# Fitting a minibinder to a STAS/SEC14 domain protein

The starting design is an 88-residue minibinder that lays its fourth strand along a strand of the target, a STAS/SEC14 domain-containing protein from Maribacter. All structures and outcomes here come from computation, and none has been measured experimentally.

Target sequence: MIKLRDTPYYNRAIHEINYSFGDFYLFDTFVVGEIHEDILFSWNEHGKQLFEVLFDLYDNNGKDIVYISNRVNDYSVIPTDWKKFHKFGFMLKAYGIISYTQTGLFNAMLERMFVNTKLRWFNSLEDAIQWVGKLSNSNVLTPLEYKSTIFHSE

Starting binder: SARLKRFEGVVTDNETGEVVRRLDEDDVSSLLADFDIRDPLRIAERLRAEIVREGVLDPGIYTLRMRIELDDGRVLSSKETFRVELLN

Modelled complex:
């Protein structure tokens, strides 16, 4: 297992957000999230504040964005909180889960029962990021394109 | 209802690795009055705009890193990579 910040992909992230509950790496067409050890991830305490930021940053309510859960730590999800996420309206093109253990794979299978979005499992970051490229029919690791800022000459 | 306890912002030139700007609580106090302190990317966007408006950065690629400490013990951090260009 490997954290995103320990890979070459880290230098391609446009934004990084560090909460007490997890680290999130924002790319042009996808987000990688890594929840911290022993967190009981809930919509009200954790997910809402992240996805409010993502809703403001990504166009079209996120329908072209893939979310990748890189499960490098053991944590729990409240499965019925997926209903609250779906009501929030951040659409996601797809949801990828990277799991490194049999227990993690079993828990991902349980989550699928509550997820309305296309969902796929992986055991590596590289395979998950390659999948994002196929979904968007583009090279997801293009040269850094700035989010934006042009200062005016005086 | 948490309040800002400490703020640290650092702008690094991505080509040289050198720190080119530092920001503290005094630099951001007015901006925080207008924004949700729990949204670090919106704060970073406003600070970046102000830093670029100062006109001291050469064209190039930079990273703004922030660390926000709240009086309830929470710590939030973020980074944003951006490009400075001249118009015309």
């Amino acid at each position: 297992m490997i954290k995103l910040r320990d890979t070459p992909y880290y230098n391609r992230a446009i934004h990084e957000i560090n909460y007490s509950f997890g680290d999130f790496y924002l790319f042009d067409t996808f987000v990688v999230g890594e929840i911290h050890e022993d967190i009981l991830f809930s919509w009200n305490e954790h997910g809402k504040q992240l996805f409010e930021v993502l809703f403001d940053l990504y166009d079209n309510n996120g329908k072209d964005i893939v979310y990748i859960s890189n499960r490098v730590n053991d944590y729990s999800v409240i499965p019925t909180d997926w209903k609250k996420f779906h009501k929030f309206g951040f659409m996601l093109k797809a949801y990828g889960i990277i799991s490194y253990t049999q227990t993690g794979l079993f828990n991902a299978m349980l989550e699928r029962m509550f997820v309305n979005t296309k969902l796929r499992w992986f055991n590596s970051l590289e395979d998950a990021i390659q999948w994002v490229g196929k979904l968007s029919n583009s090279n997801v690791l293009t040269p850094l394109e700035y989010k934006s800022t042009i200062f005016h000459s005086e | 209802s948490a309040r800002l306890k400490r703020f640290e912002g650092v702008v690094t030139d991505n080509e040289t690795g050198e720190v080119v700007r530092r920001l503290d609580e005094d630099d951001v106090s007015s901006l925080l009055a207008d924004f949700d302190i729990r949204d670090p990317l919106r704060i970073a966007e406003r600070l970046r705009a102000e830093i670029v408006r100062e006109g001291v950065l050469d064209p190039g690629i930079y990273t703004l890193r922030m660390r926000i400490e709240l009086d309830d013990g929470r710590v939030l951090s973020s980074k944003e990579t951006f490009r400075v260009e001249l118009l015309n």

Binder Ser77 and Lys79 pair their backbones with target Asn18 and Glu16, while binder Leu76 rests on target Tyr19. From helix 2, binder Leu41 packs against target His15, Ile17, Val53 and Leu57. Binder Arg65 hydrogen-bonds to target Tyr10 and forms a salt bridge with Glu16. Further along helix 2, and near its own C-terminus, the binder meets the target's tail, between Tyr146 and Phe151.

Every mutation is in the binder. Each variant is made from, and compared with, the parent sequence, meaning the best design up to that point.

## Helix 2, strand 4 and the two tails

The first variant combines Glu45Val, Ile61Val and Glu80Asn, and it ranks worse. Of the original residues, only binder Glu80 has a steady contact, packing on target His15. The variant has no reliable predicted placement on the target. Shortening residue 80 may matter, but the mutations cannot be separated.

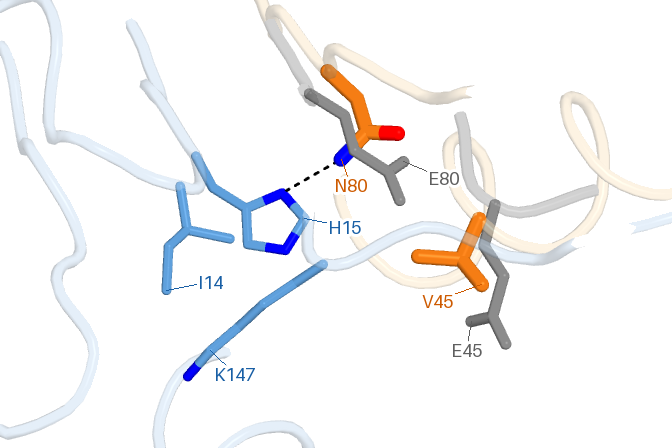
Glu80Asn and Glu45Val with target Ile14, His15 and Lys147; in close-ups, old side chains are gray, new ones orange and target residues blue. Dashes in these pictures mark polar contacts in a single prediction; the text goes by what most predictions agree on, which may be fewer bonds.

With Arg83Glu, Leu86Ala and Leu87Ala, the design ranks worse. In the parent sequence, Arg83 lies against target Tyr146, both leucines cover target Phe151, and Leu87 also reaches target Ile150. Alanine offers much less hydrophobic surface, which could help explain why the binding mode becomes uncertain, though the charge reversal may contribute too.

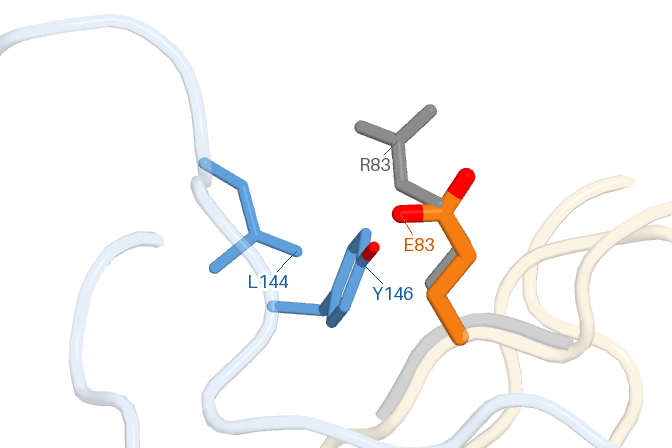
Arg83Glu, overlaid on the earlier design's pose, with target Leu144 and Tyr146.

Arg48Ser, made alone, ranks worse. The binder's arginine hydrogen-bonds from helix 2 to target Ser148, and without it the complex cannot be modelled confidently. Serine can also make hydrogen bonds, but it is uncharged and has far less reach.

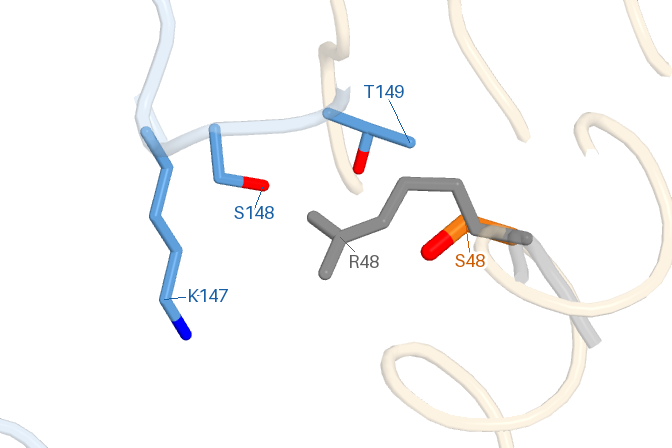
Arg48Ser, overlaid on the earlier design's pose, with target Lys147, Ser148 and Thr149.

A variant carrying Ser77Phe, Arg83Ser and Leu86Gln ranks worse. Binder Ser77 meets target Asn18 through both backbone and side chain, and phenylalanine replaces its hydroxyl with a bulky ring. The other mutations alter the residues lying on target Tyr146 and Phe151. No dependable pose emerges, and the cause could lie at any of these sites.

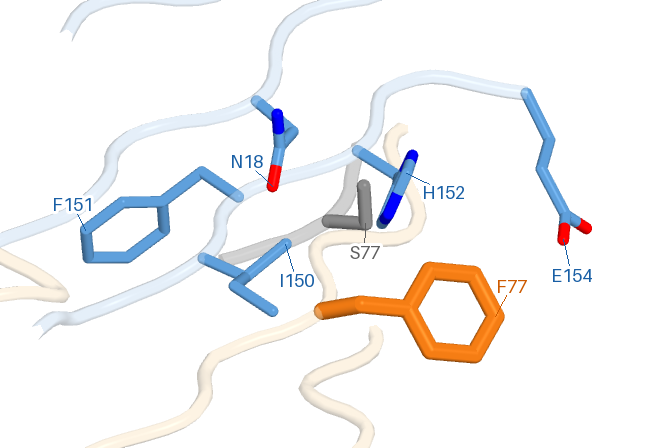
Ser77Phe with target Asn18, Ile150, Phe151, His152 and Glu154.

Arg48Glu ranks worse than the parent sequence. Glutamate is longer than serine, yet the binder's placement is again unresolved. Both replacements remove a long, positive hydrogen-bond donor, suggesting that in this starting design polarity alone is not enough opposite target Ser148.

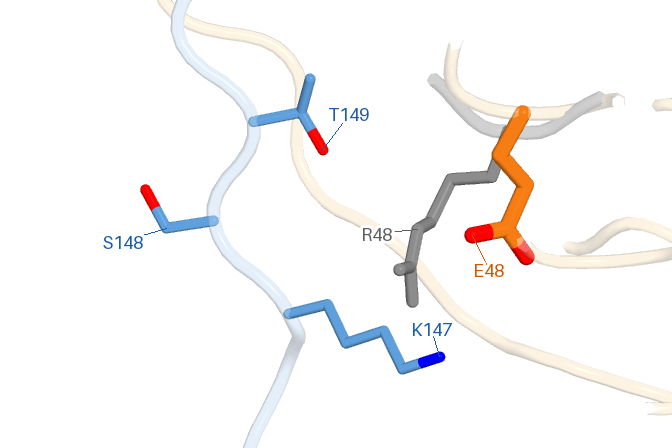
Arg48Glu with target Lys147, Ser148 and Thr149.

The single mutation Ser77Asp gives a worse ranking, with no trustworthy model of the complex. Aspartate could in principle keep the backbone pairing with target Asn18, so the side chain is the likely problem. A small, neutral hydroxyl seems to suit this spot better than a carboxylate.

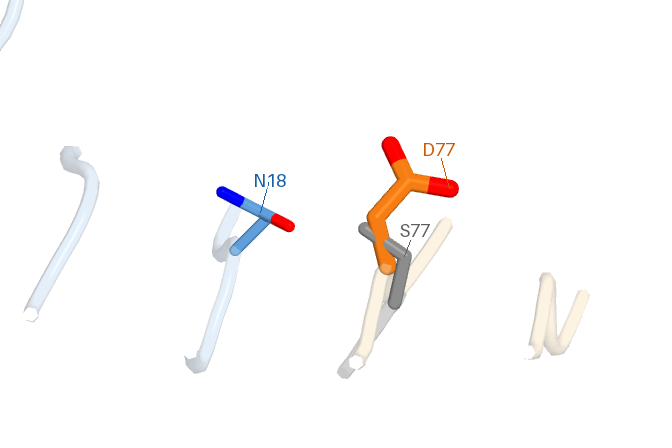
Ser77Asp, overlaid on the earlier design's pose, with target Asn18.

## Along the paired strands

Together, Glu45Val, Arg74Glu and Ser78Ala rank better. Binder Arg74 has no steady partner, whereas Glu74 packs on target Ser20 and hydrogen-bonds to it. Val45 now grazes target His15, and Ala78, like the serine before it, only brushes the target strand.

Elsewhere, the backbone of binder Arg38 gains a hydrogen bond to target Gln49, binder Pro40 settles on target Tyr19, and binder Arg42 packs on target Asp56. Binder Asp39 no longer sits near the like charge of that aspartate. Binder Arg65 leaves a similar repulsion with target Arg5, but also loses its hydrogen bond to target Tyr10. No single mutation can take the credit, and all three enter the parent sequence.

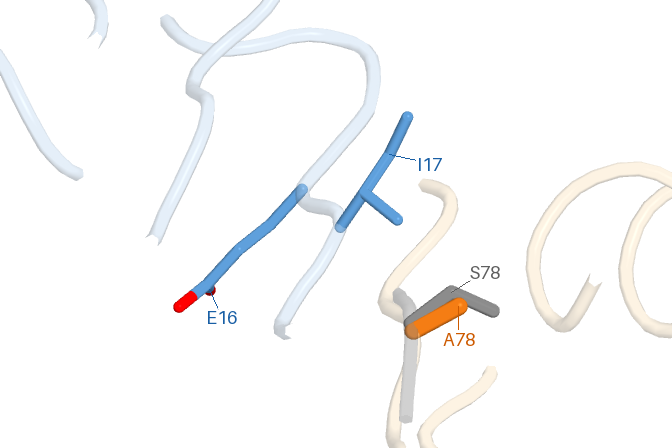
Ser78Ala with target Glu16 and Ile17.

Val75Thr ranks about the same. Both binder side chains merely skim target Asn18 and Ser20, so the added hydroxyl seems to have little to do. Packing of binder Leu41 on target Leu57 and of binder Arg42 on target Asp56 drops away without a clear cost. The parent sequence keeps valine.

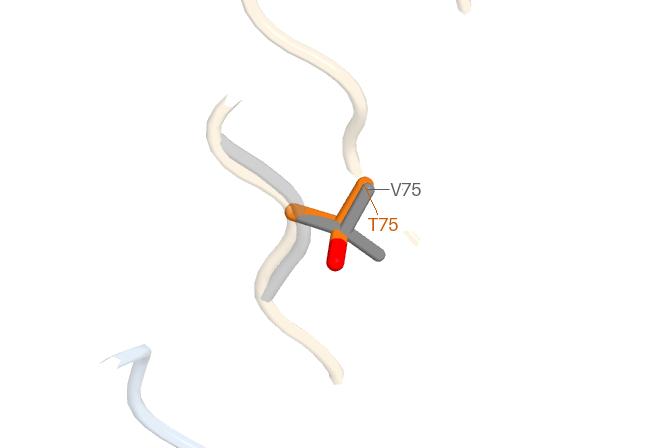
Val75Thr, with no target residue close enough to be drawn.

Introducing Ala78Trp makes the design rank worse. Where alanine hardly meets the target, tryptophan packs on target His15, Ile17 and Val53, the patch that binder Leu41 occupies. Leu41 loses target His15, and binder Arg38 and Pro40 lose their hydrogen bond to target Gln49 and packing on target Tyr19, respectively. Binder Asp39 is again near target Asp56. The ring probably crowds helix 2 aside, showing how new contacts can come at the expense of existing ones.

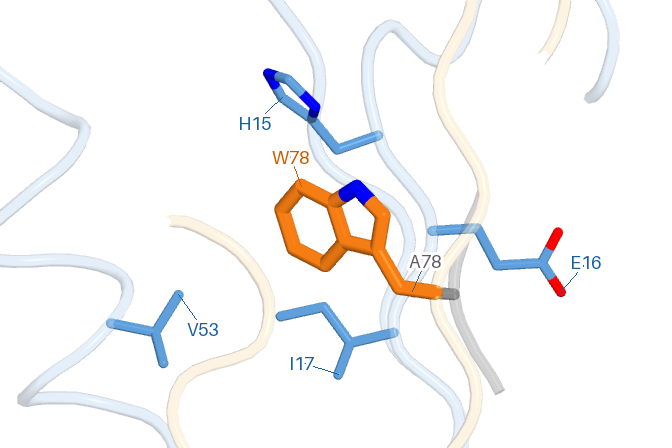
Ala78Trp with target His15, Glu16, Ile17 and Val53.

Phe82Leu ranks better and joins the parent sequence. Neither side chain makes a steady target contact. Nearby, binder Glu80 gains a hydrogen bond to target His15, while binder Leu41 loses its packing on target Leu57. The smaller residue may let strand 4 settle differently, but its own contacts do not explain the gain.

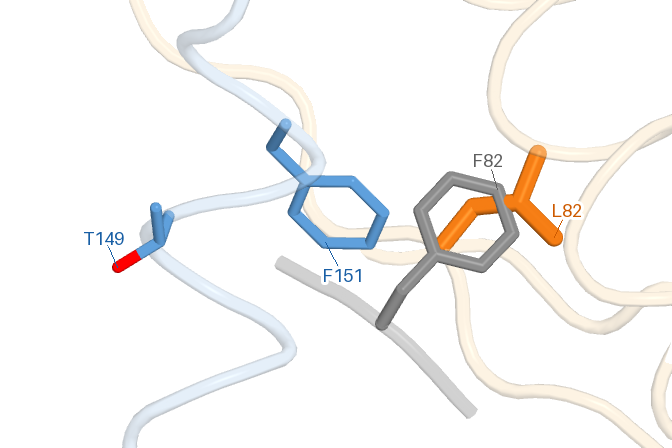
Phe82Leu with target Thr149 and Phe151.

## Around the strand pair and the start of helix 2

Arg65Met ranks far worse. In the current parent sequence, this strand 3 arginine only lightly touches target Tyr10. Methionine has no steady target contact, and binder Lys79 stops packing on target Glu16. These changes look small for such a drop; one possibility is that positive charge helps near the acidic Glu16.

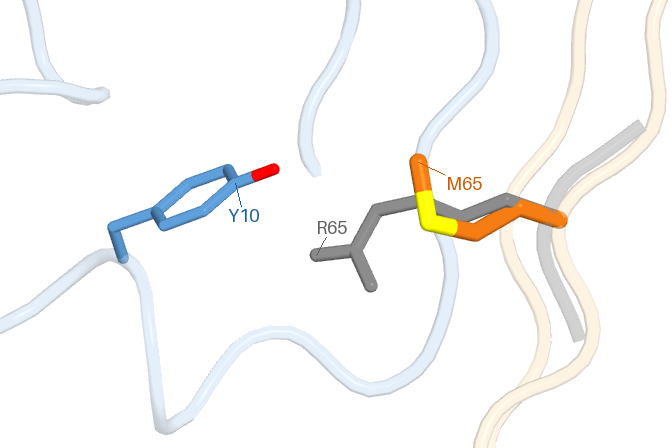
Arg65Met with target Tyr10.

The Arg38Ala variant ranks far worse, and its position on the target is uncertain. Binder Arg38 hydrogen-bonds to target Gln49 through its backbone, which alanine also has, so that contact does not account for the result. The arginine may shape the loop or supply useful charge.

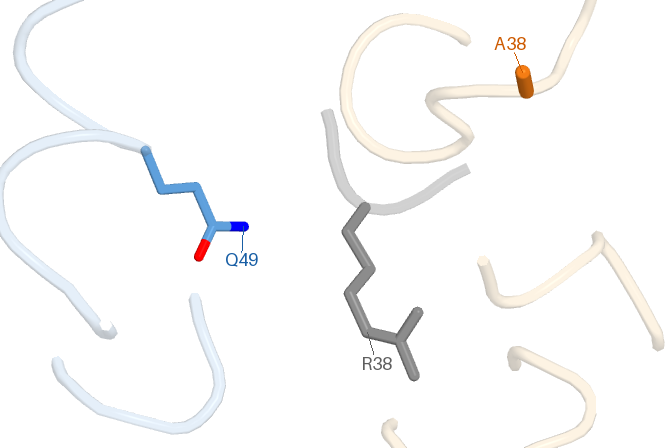
Arg38Ala, overlaid on the earlier design's pose, with target Gln49.

With Thr81Trp, the ranking is far worse. Binder Thr81 makes only slight contact with target Ile14, but that need not mean there is room to spare. The variant yields no convincing complex, perhaps because the large ring prevents the two strands from lying close.

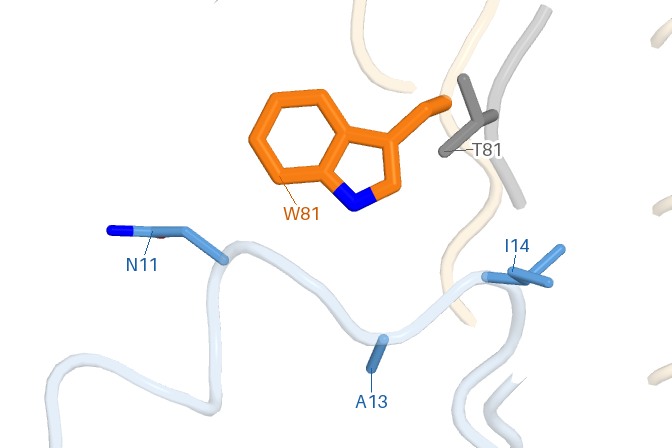
Thr81Trp with target Asn11, Ala13 and Ile14.

Leu41Val ranks far worse. The binder's leucine fills the patch formed by target His15, Ile17 and Val53, and with valine no arrangement is predicted with confidence. Valine is still hydrophobic, but it is shorter, branches closer to the backbone and is less suited to helices. Reach and shape therefore seem to matter here.

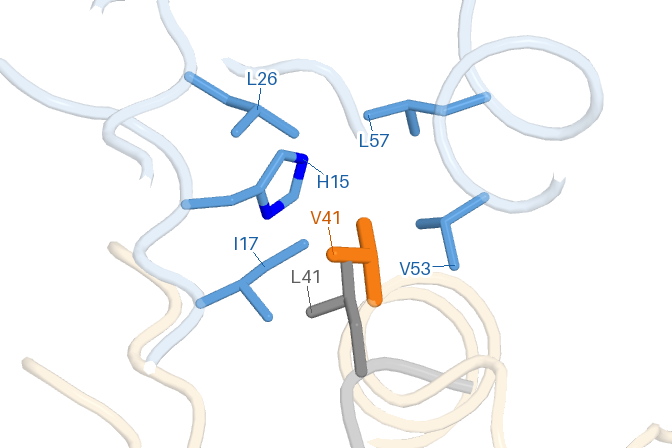
Leu41Val with target His15, Ile17, Leu26, Val53 and Leu57.

Arg38Pro also ranks far worse, leaving the pose in doubt. Proline restricts the binder's loop and lacks a backbone NH, which could disturb the bond to target Gln49. Since alanine fares badly too, losing the arginine side chain is the simpler shared explanation.

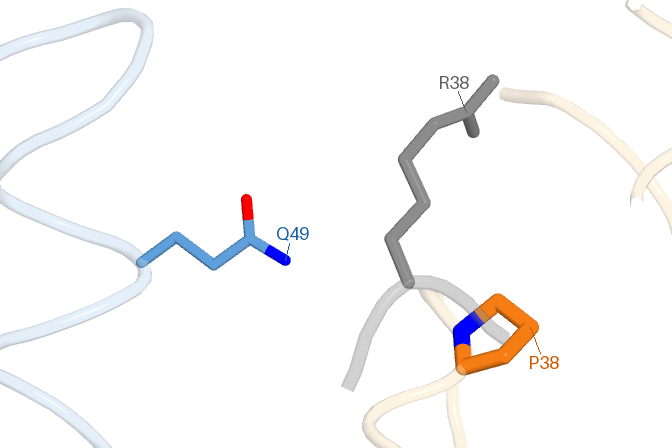
Arg38Pro with target Gln49.

## Opposite target Tyr10, Glu16 and Asp56

Lys79Arg ranks better. Binder Lys79 pairs its backbone with target Glu16 and packs against it. Arginine preserves both interactions and adds a salt bridge to that glutamate. It also packs on target Tyr10 and hydrogen-bonds to its side chain and backbone. The broad guanidinium group, with several donors, probably bridges these partners more easily than lysine's amine can. The parent sequence takes on this mutation.

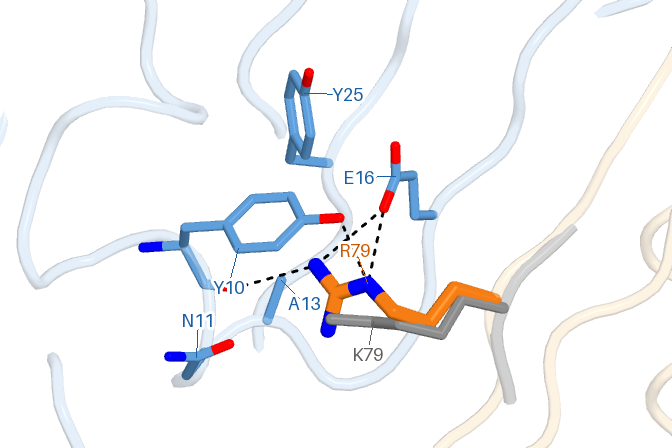
Lys79Arg with target Tyr10, Asn11, Ala13, Glu16 and Tyr25.

The combination of Arg38Asp, Arg42His and Leu76His ranks worse. Binder Asp38 loses the bond to target Gln49. Binder His42 packs on target Val53 and Asp56, but offers a hydrogen bond to Asp56 where arginine makes a salt bridge. Binder His76 still lies on target Tyr19.

The pose shifts, bringing binder Asp39 to target Tyr19 and Gln49, while binder Leu41 leaves target His15 and binder Thr81 loses a hydrogen bond to the backbone of target Ile14. Removing positive charge near an acidic target helix is a plausible cause, although no mutation is isolated.

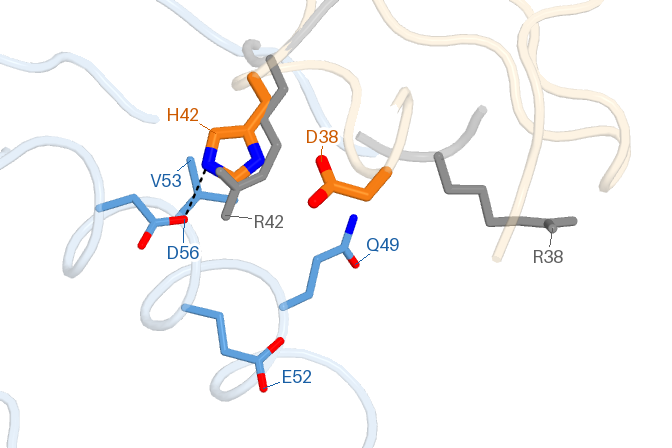
Arg42His and Arg38Asp with target Gln49, Glu52, Val53 and Asp56.

## The whole interface

The best design carries Glu45Val, Arg74Glu, Ser78Ala, Lys79Arg and Phe82Leu. It ranks far better than the start, and its interface is predicted with confidence.

Final binder: SARLKRFEGVVTDNETGEVVRRLDEDDVSSLLADFDIRDPLRIAVRLRAEIVREGVLDPGIYTLRMRIELDDGEVLSARETLRVELLN

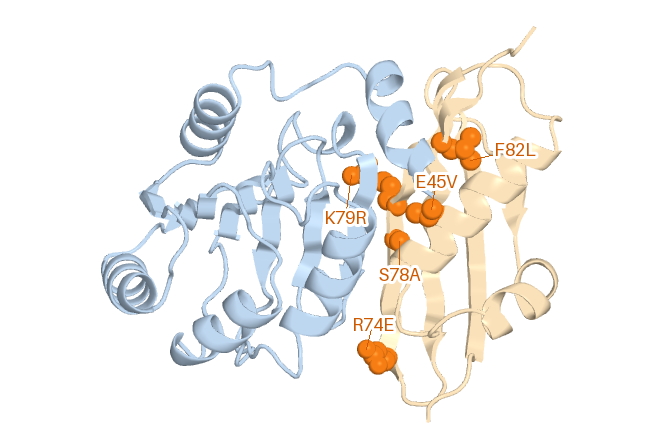
The final complex, with the target pale blue, the binder pale orange and side chains that differ from the start as orange spheres.

The predictions favor a binder that pairs closely with the target strand, through binder Ser77, Arg79 and Thr81 opposite target Asn18, Glu16 and Ile14. They prefer small hydroxyl-bearing residues at binder positions 77 and 81, a small side chain at 78, and arginines at 65 and 79 facing target Tyr10. Binder Glu74, Leu76 and Glu80 round out this edge against target Ser20, Tyr19 and His15, and leucine is preferred to phenylalanine at binder position 82.

Around helix 2, the models favor leucine at binder position 41 for the target's His15, Ile17 and Val53 patch, and arginine at 38. Binder Pro40 covers target Tyr19, and binder Arg42 complements target Asp56. The target's tail is a less certain guide: replacing binder Arg48 hurts the starting design, yet the final model's steady contact with the tail is binder Ile61 on target Leu144.

The changes to avoid, as predicted, are tryptophan at binder positions 78 or 81, aspartate at 77, a shorter branched residue at 41, and loss of the arginines at 38 or 65.